Designing an antibody Fv against a Campylobacter hyointestinalis acyltransferase

Target sequence: MKWGGVTIGDNFFMGTNSALCGNRGSITIGNNVMIASNCVLRPDNHSIDDTTRPMNTCGCSVGSIIIEDDVWIASNCVILKDVVLKKGSVVAAGAVVNKTFDEYSVIGGVPAKLIKKRK

Starting Fv, numbered sequentially along each chain: VH: QVQLKESGPGLVAPSQSLSITCTVSGFSLFFKLMHWVRQPPGKGLEWLGVILGGFMTEYNSALMSRVSISKDNSKSQVFLKMKSLQTDDTAMYYCARFYDRYLEPFPEDDYWGQGTSVTVSS VL: QAVVTQESALTTSPGETVTLTCRSSTGALTEFMEANWVQEKPDHLFTGLIGGTSNRMPGVPARFSGSLIGDKAALTITGAQTEDEAIYFCALHDFFSMVFGGGTKLTVL

The predicted pose of the binder on its target:
């Protein structure tokens, strides 16, 4: 399935009130991915460096989010620009993920940190 | 009202395979962890494995070569398969849902099925 | 692989406070490990009492509480009642993987 900057593989599930914000960057989702409720995947940010103008008049930094196969994102998570959730990753509820971790990682917190490895 | 009901073969010969179905009602499987646990006669509980909200699984490392868990979300069913059964695999087999604060936004009740008896005998 | 140890049996009397303990062979519980406590009775087979080490499940009487005592998880029954006679299992888990203890047979005389 394709919608703007979003590409999704097979057996994808997304809970209510979750948003895949691909209009200013790209989100690529592999197979067997589950995203629970109230999650936001945002591959862009507004600039905050110019304090002489309102932030909504500054440019955006755009990038990508990649969710590989067999990833579960629990409820109330935020996945930020240029993050890769590698195969077999689990994101604990309420996490804000601002960096990439190895395959089969359980990650959580604000900002997210490695909790354990599944393998 | 949440209900979990296991259905299995009852009697199985040694070296054969086991298939048990857990049928759930009162909640959706999509975002729930579903566990399998067994209790041999007169003994304690042994965790067999779990299937996560997607199709990810984790298994008891002592049994992982013989255990497989799957599900069918549209039928509200979770499946346990075990191969190469031995007489010490005789047990009550349960599906269960346990509270997990890291994967759920709210506390929910634990739920256990009533169990299904499996006897491995020649 | 961890072994989870519980008292095999305890005896108490109605009105007394009794504490059941649960210990991992790997030592103290890590920051992310949690204990679940489950009651086994003949008519209802299994009832979840405590999850997340100290979180009482809905409908469970207030006399049941969960805690950490040193390097052990603990289930305390404050003011035990005759209907509390049961087998109590502890499960220690690190996210998905679980290990059950051998169970404690509680007799209330």
């Amino acid at each position: 399935m394709k919608w703007g900057g979003v590409t999704i593989g097979d057996n994808f599930f997304m809970g209510t009130n979750s948003a895949l914000c691909g209009n200013r960057g790209s989100i690529t989702i592999g197979n067997n991915v589950m995203i629970a409720s109230n999650c936001v995947l945002r591959p862009d940010n507004h600039s905050i460096d110019d304090t002489t103008r309102p932030m909504n008049t500054c440019g955006c930094s755009v990038g990508s989010i990649i969710i590989e196969d067999d990833v579960w994102i629990a409820s109330n998570c935020v996945i930020l620009k240029d993050v890769v959730l590698k195969k077999g990753s689990v994101v604990a509820a309420g996490a804000v993920v601002n960096k990439t971790f190895d395959e089969y990682s359980v990650i959580g917190g604000v900002p997210a940190k490695l909790i354990k490895k599944r393998k | 009202q949440v209900q979990l009901k296991e259905s299995g073969p009852g009697l199985v010969a040694p070296s054969q395979s086991l298939s048990i179905t857990c049928t759930v009602s009162g909640f959706s499987l999509f975002f729930k962890l579903m566990h399998w646990v067994r209790q041999p006669p007169g003994k304690g509980l042994e965790w067999l494995g779990v299937i996560l909200g997607g199709f990810m699984t984790e298994y008891n490392s002592a049994l992982m070569s013989r255990v497989s868990i799957s599900k069918d979300n549209s039928k509200s069913q979770v499946f346990l398969k075990m191969k190469s059964l031995q007489t010490d695999d005789t047990a009550m087999y349960y599906c269960a849902r346990f509270y997990d604060r890291y994967l759920e936004p709210f506390p929910e009740d634990d739920y256990w099925g009533q169990g299904t008896s499996v006897t491995v005998s020649s | 692989q961890a072994v989870v140890t519980q008292e095999s049996a305890l005896t108490t009397s109605p009105g007394e406070t009794v504490t059941l303990t649960c210990r991992s062979s790997t030592g103290a519980l890590t920051e992310f490990m949690e204990a679940n406590w489950v009651q086994e009775k003949p008519d209802h087979l299994f009832t979840g009492l405590i999850g997340g080490t100290s979180n009482r499940m809905p409908g469970v009487p207030a006399r049941f509480s969960g805690s950490l005592i040193g390097d052990k998880a603990a289930l305390t029954i404050t003011g035990a009642q005759t209907e509390d006679e049961a087998i109590y299992f502890c499960a220690l888990h690190d996210f998905f993987s679980m290990v059950f203890g051998g169970g404690t047979k509680l007799t209330v005389l």

Every structure and outcome here is a computed prediction rather than an experimental measurement.

Round 1: What happens on changing VH phenylalanine 30 to tryptophan, VH leucine 103 to asparagine and VL phenylalanine 96 to tryptophan?

Result: The predicted effect is strongly negative. Originally, VH Phe30 rests against target Phe13 and Met34, VH Leu103 against target Trp72, and VL Phe96 against target Val90. The variant cannot be placed reliably, perhaps because these hydrophobic contacts suffer from added bulk or polarity.

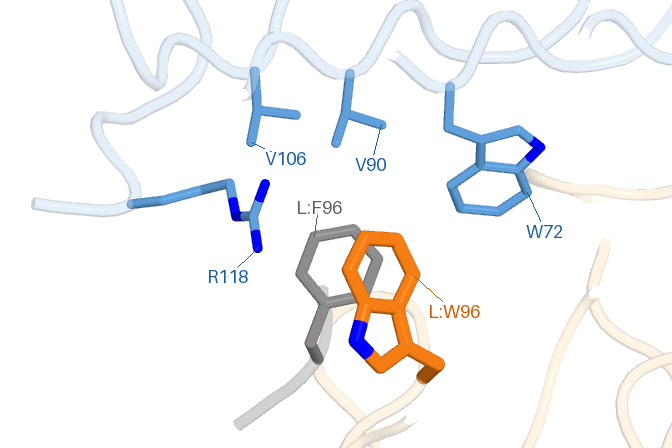
VL phenylalanine 96 to tryptophan near target Trp72, Val90 and Val106, with the old side chain gray, the new orange and the target blue. These views use one predicted model apiece and draw its polar contacts as dashes; only those that persist from model to model count as bonds in the text.

Round 2: How does the starting design respond to VH phenylalanine 31 to leucine and VH methionine 56 to phenylalanine?

Result: The pair is predicted to diminish binding. VH Phe31 covered target Gly15, Met34, Ile35 and Ala36, while VH Met56 lay among target Val71, Trp72, Val90 and Arg118. The new arrangement is uncertain, but a rigid ring may fit less well than flexible methionine.

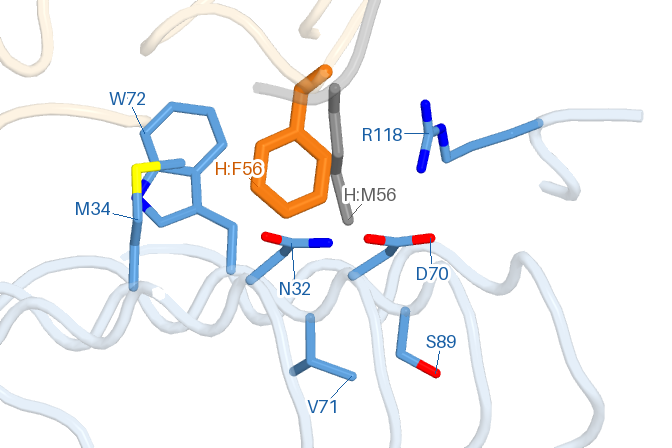
VH methionine 56 to phenylalanine near target Val71, Trp72 and Arg118.

Round 3: What about VH phenylalanine 31 to leucine with VH glycine 53 to leucine?

Result: This is predicted to be very harmful. VH Gly53 only grazed target Met34 and Trp72, yet there may be no room for a side chain there. No dependable binding geometry emerges to check this.

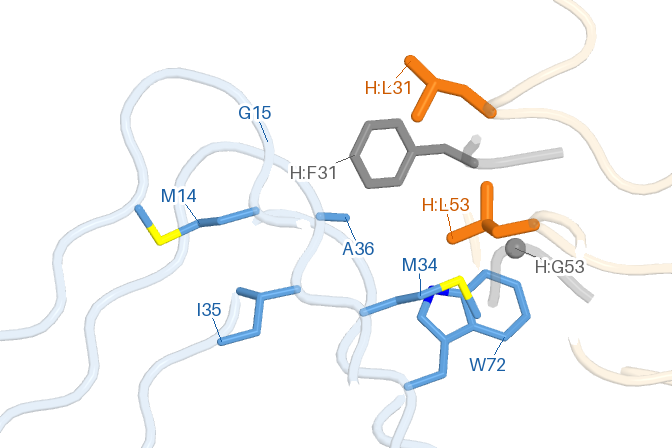
VH phenylalanine 31 and glycine 53, each to leucine, near target Met34 and Trp72.

Round 4: What follows from VH leucine 33 to tyrosine and VL aspartate 94 to tyrosine?

Result: These are predicted to diminish binding sharply. VH Leu33 touched target Trp72, and VL Asp94 formed a salt bridge with target Lys116. The variant's placement is unclear, but uncharged tyrosine cannot supply that bridge.

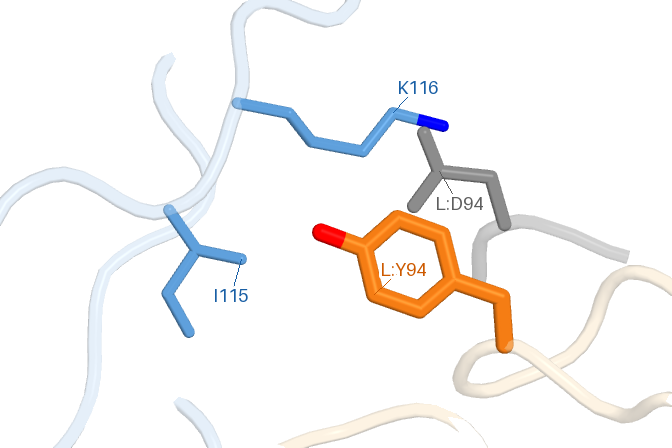
VL aspartate 94 to tyrosine near target Ile115 and Lys116.

Round 5: How do VH glycine 53 to alanine and VH leucine 103 to phenylalanine fare?

Result: The predicted effect is very negative. Both substitutions add bulk beside target Trp72. Crowding is a plausible cause, though no trustworthy complex is available to show it.

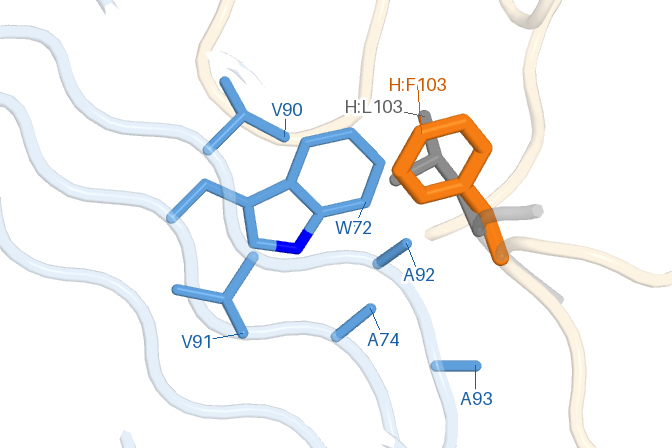
VH leucine 103 to phenylalanine near target Trp72, Val90 and Ala92.

Round 6: What comes of VH arginine 101 to lysine and VL phenylalanine 95 to valine?

Result: The pair is predicted to be harmless, with no clear gain, so the starting design stays. Neither residue at VH 101 touches the target consistently. VL Val95 keeps target Val106 but loses Ala92 and Ile115, suggesting the large ring is dispensable.

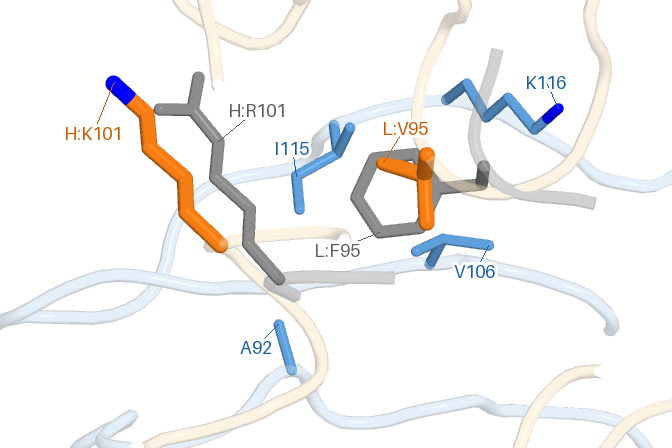
VL phenylalanine 95 to valine and VH arginine 101 to lysine, with target Ala92, Val106 and Ile115.

Round 7: What about VH phenylalanine 31 to tyrosine and VH glycine 53 to phenylalanine?

Result: The combination is predicted to be very harmful. Both enlarge residues facing target Met34, and the Fv finds no convincing position. Small and large replacements for VH Gly53 have fared badly, suggesting that the loop needs glycine's size or backbone freedom.

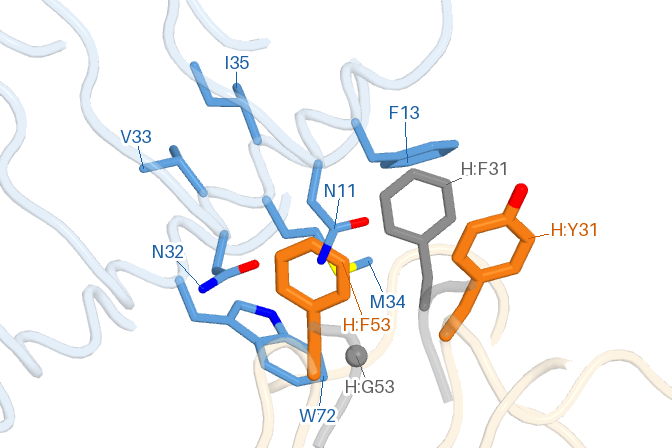
VH phenylalanine 31 to tyrosine and glycine 53 to phenylalanine near target Phe13, Met34 and Trp72.

Round 8: What happens with VH phenylalanine 31 to arginine, VH glycine 54 to tyrosine and VL phenylalanine 95 to valine?

Result: Together they are predicted to boost binding, and all are carried forward in the best design so far. VH Arg31 trades the patch around target Met34 for Phe13. VH Tyr54 reaches target Asn11, where glycine only brushed Met34, and VL Val95 meets target Val106 and Ile115. Hydrogen bonds appear from VH Glu104 to target Ser75 and from VL Ser97 to target Lys116. These new contacts may outweigh the lost rings, but no single substitution can be credited.

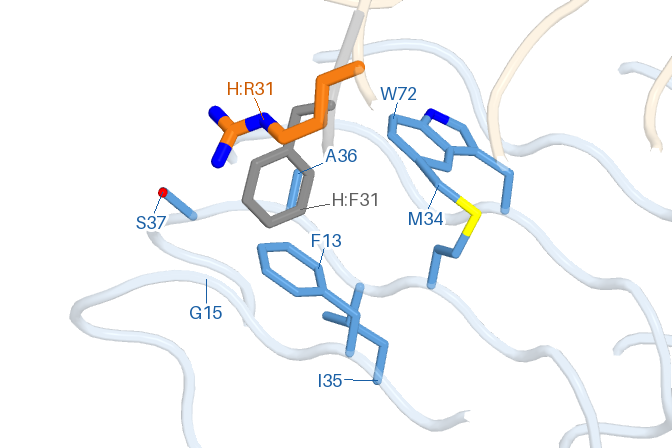
VH phenylalanine 31 to arginine near target Phe13, Gly15 and Met34.

Round 9: How does this design respond to VH methionine 56 to aspartate and VH proline 105 to asparagine?

Result: The predicted effect is strongly negative. VH Met56 lay against target Trp72, Val90 and Arg118, and VH Pro105 against target Ser75 and Asn76. The complex is now uncertain. A charge may suit this partly hydrophobic site poorly despite the nearby arginine, and losing proline may loosen the loop.

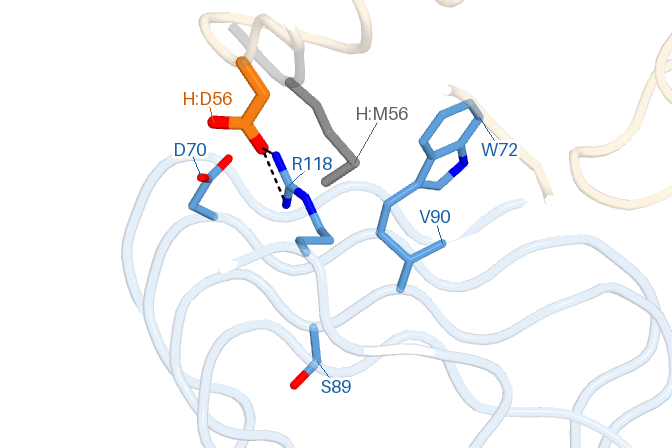
VH methionine 56 to aspartate near target Trp72, Val90 and Arg118.

Round 10: What follows from VH phenylalanine 30 to tyrosine and VH tyrosine 54 to isoleucine?

Result: These are predicted to be harmful. VH Tyr30 loses target Phe13 and only skims Met34, while VH Ile54 scarcely reaches target Asn11. VH Leu33 gains contact with target Trp72, but VH Glu104 loses its hydrogen bond to target Ser75. Thinner packing may explain the decline.

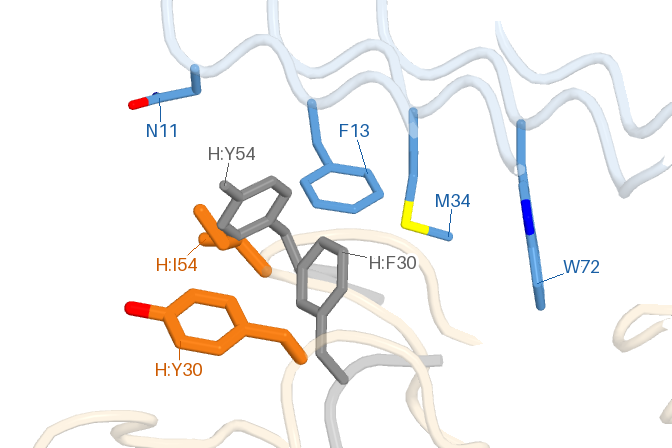
VH phenylalanine 30 to tyrosine and tyrosine 54 to isoleucine near target Asn11, Phe13 and Met34.

Round 11: How do VH methionine 56 to glutamine and VL phenylalanine 32 to methionine fare?

Result: They are predicted to diminish binding greatly. Glutamine brings a polar tip to the site by target Trp72 and Val90, and VL 32 loses the ring that lay on target Lys113 and Ile115. Either could matter, as the variant has no reliable placement.

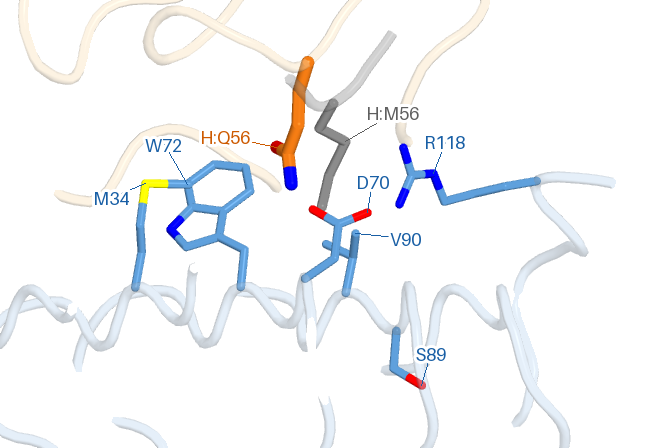
VH methionine 56 to glutamine near target Trp72, Val90 and Arg118.

Round 12: What comes of VH tyrosine 102 to phenylalanine and VL phenylalanine 96 to threonine?

Result: The pair is predicted to be helpful, and both are kept. VH Phe102 preserves the backbone hydrogen bond with target Ala93, which needs no side-chain hydroxyl. VL Thr96 exchanges contact with target Val90 for a hydrogen bond to Lys116, so a small polar residue seems to suit this spot. VH Tyr54, VH Met56 and VL Phe32 also reach target Asn32, Gly88 and Gly109 respectively, although VH Glu104 lets go of target Ser75.

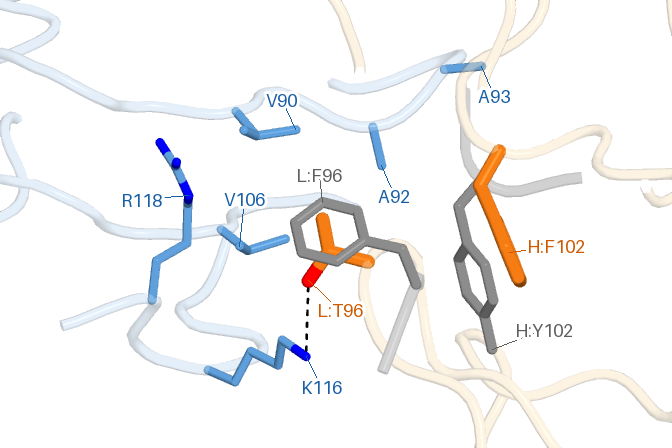
VL phenylalanine 96 to threonine and VH tyrosine 102 to phenylalanine near target Val90, Ala93 and Lys116.

Round 13: What about VH leucine 103 to proline and VL aspartate 94 to serine?

Result: The predicted effect is very negative. VH Leu103 was touching target Val90, and proline may distort its loop. Serine lacks the charge that paired with target Lys116. Without a dependable complex, both explanations are tentative.

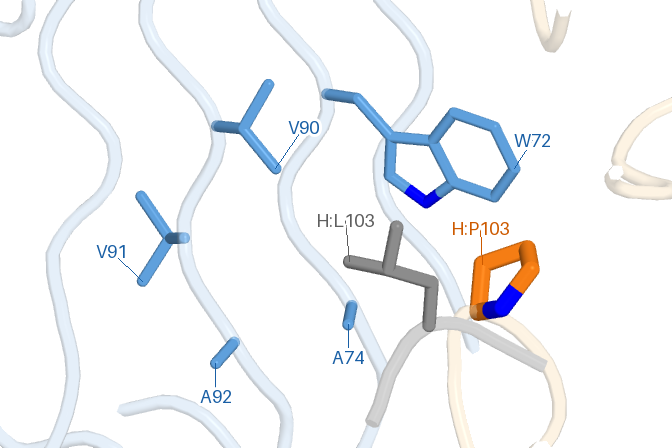
VH leucine 103 to proline, laid onto the earlier design's pose, near target Trp72 and Val90.

Round 14: What happens with VH phenylalanine 30 to isoleucine and VH lysine 32 to tyrosine?

Result: The predicted effect is positive, and both join the best design so far. VH Ile30 keeps target Phe13 and Met34, so a branched hydrophobic side chain appears sufficient. VH 32 has no lasting target contact before or after. VH Tyr54 trades target Met34 for Phe12, and target Val90 passes from VH Met56 to VL Thr96. These shifts do not clearly explain the gain.

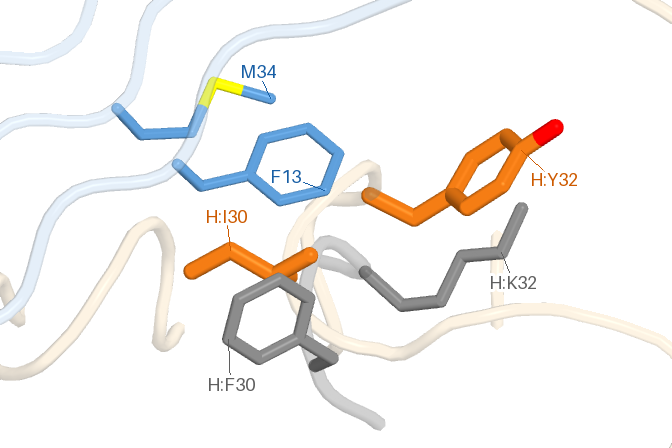
VH phenylalanine 30 to isoleucine and lysine 32 to tyrosine, with target Phe13 and Met34.

Round 15: How do VH phenylalanine 55 to tyrosine, VH leucine 103 to serine and VL phenylalanine 32 to lysine fare?

Result: The set is predicted to be very harmful. VH Tyr55 still meets target Asn32, but VH Ser103 loses leucine's firm contact with target Trp72 and its backbone hydrogen bond with Ser75. VL Lys32 keeps target Ile115 and hydrogen-bonds to the Leu114 backbone, but leaves Gly108, Gly109 and Lys113. The lost packing probably outweighs the new bond.

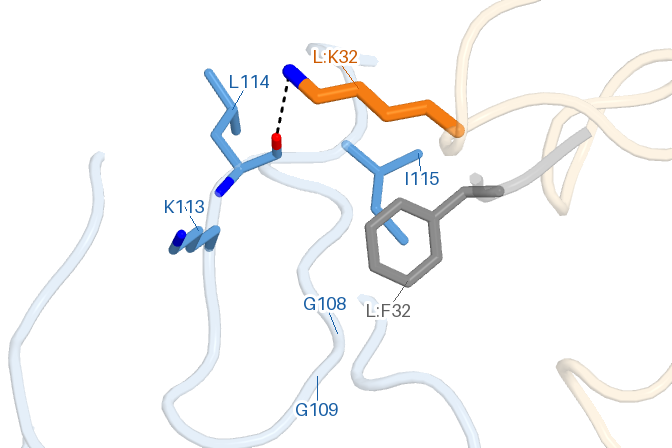
VL phenylalanine 32 to lysine near target Gly109, Lys113, Leu114 and Ile115.

Round 16: What follows from VH tyrosine 54 to glutamate, VH methionine 56 to valine and VH aspartate 110 to glutamate?

Result: These are predicted to diminish binding sharply. VH Tyr54 covered target Asn11, Phe12, Phe13, Asn32 and Val33 and hydrogen-bonded to the Phe12 backbone, and glutamate holds none of this. VH Val56 loses target Val71, Trp72 and Gly88 and only brushes Asp70 and Arg118, probably because it is too short. VH 110 makes no consistent contact either way.

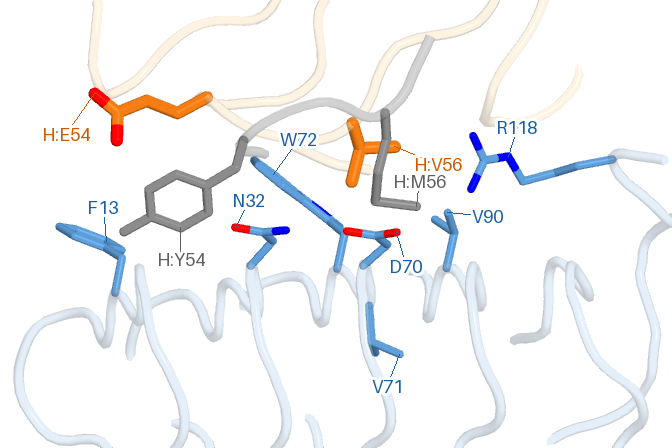
VH methionine 56 to valine and tyrosine 54 to glutamate near target Phe13, Asn32, Trp72 and Arg118.

Round 17: What comes of VH phenylalanine 55 to tryptophan and VL aspartate 94 to asparagine?

Result: The predicted effect is strongly negative. VH Trp55 keeps target Asn32, while VL Asn94 replaces the salt bridge to target Lys116 with a hydrogen bond involving backbone. The lost charge is a likely cause, although VH Glu58 now pairs with that lysine.

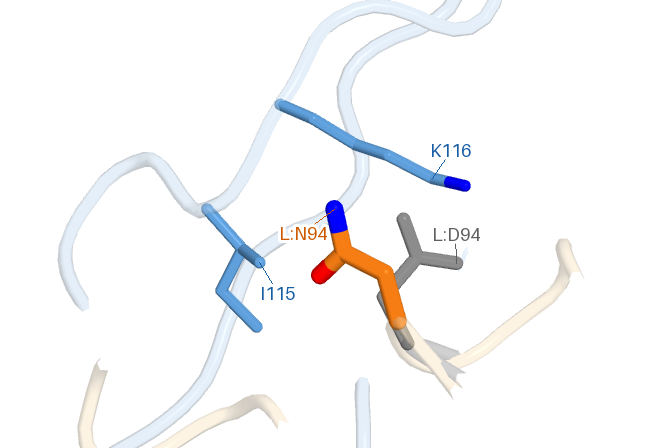
VL aspartate 94 to asparagine near target Ile115 and Lys116.

The best design overall comes from round 14 and is predicted to bind far better than the start, with a confidently modelled interface. It carries VH Ile30, Arg31, Tyr32, Tyr54 and Phe102, and VL Val95 and Thr96.

Final sequence: VH: QVQLKESGPGLVAPSQSLSITCTVSGFSLIRYLMHWVRQPPGKGLEWLGVILGYFMTEYNSALMSRVSISKDNSKSQVFLKMKSLQTDDTAMYYCARFYDRFLEPFPEDDYWGQGTSVTVSS VL: QAVVTQESALTTSPGETVTLTCRSSTGALTEFMEANWVQEKPDHLFTGLIGGTSNRMPGVPARFSGSLIGDKAALTITGAQTEDEAIYFCALHDVTSMVFGGGTKLTVL

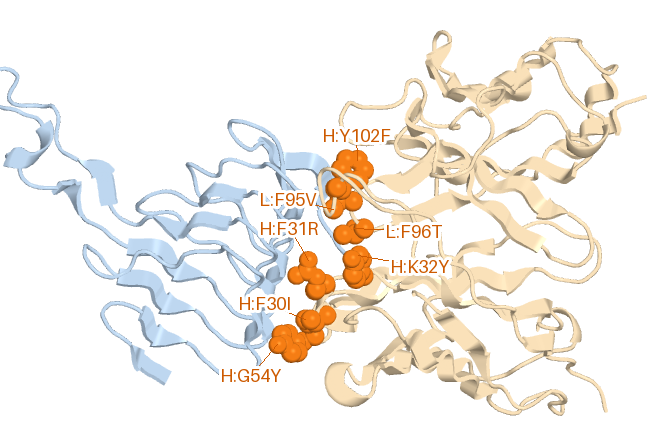
The final complex, target pale blue and Fv pale orange, with side chains that differ from the start as orange spheres.

What does this target want from a binder? The predictions favor hydrophobic cover for target Trp72, from leucines at VH 33, 52 and 103 and a long, flexible methionine at VH 56. Around target Phe13, they favor isoleucine at VH 30 and tyrosine at VH 54, with arginine accepted at VH 31. VL Phe32 covers target Gly108, Gly109 and Ile115, while valine suffices at VL 95.

Target Lys116 is best met by a negative charge at VL 94 and small hydroxyl side chains at VL 96 and 97. VH Glu58 and VL Glu31 pair with target Arg118 and Lys113, and the backbone of VH 102 and 103 bonds with target Ala93 and Ser75.

The predictions argue against replacing VH Gly53, Met56 or Leu103, enlarging the ring at VH 30 or 55, or removing VL Phe32's ring or VL Asp94's charge. Because substitutions always came in groups, these preferences are inferred from recurring patterns.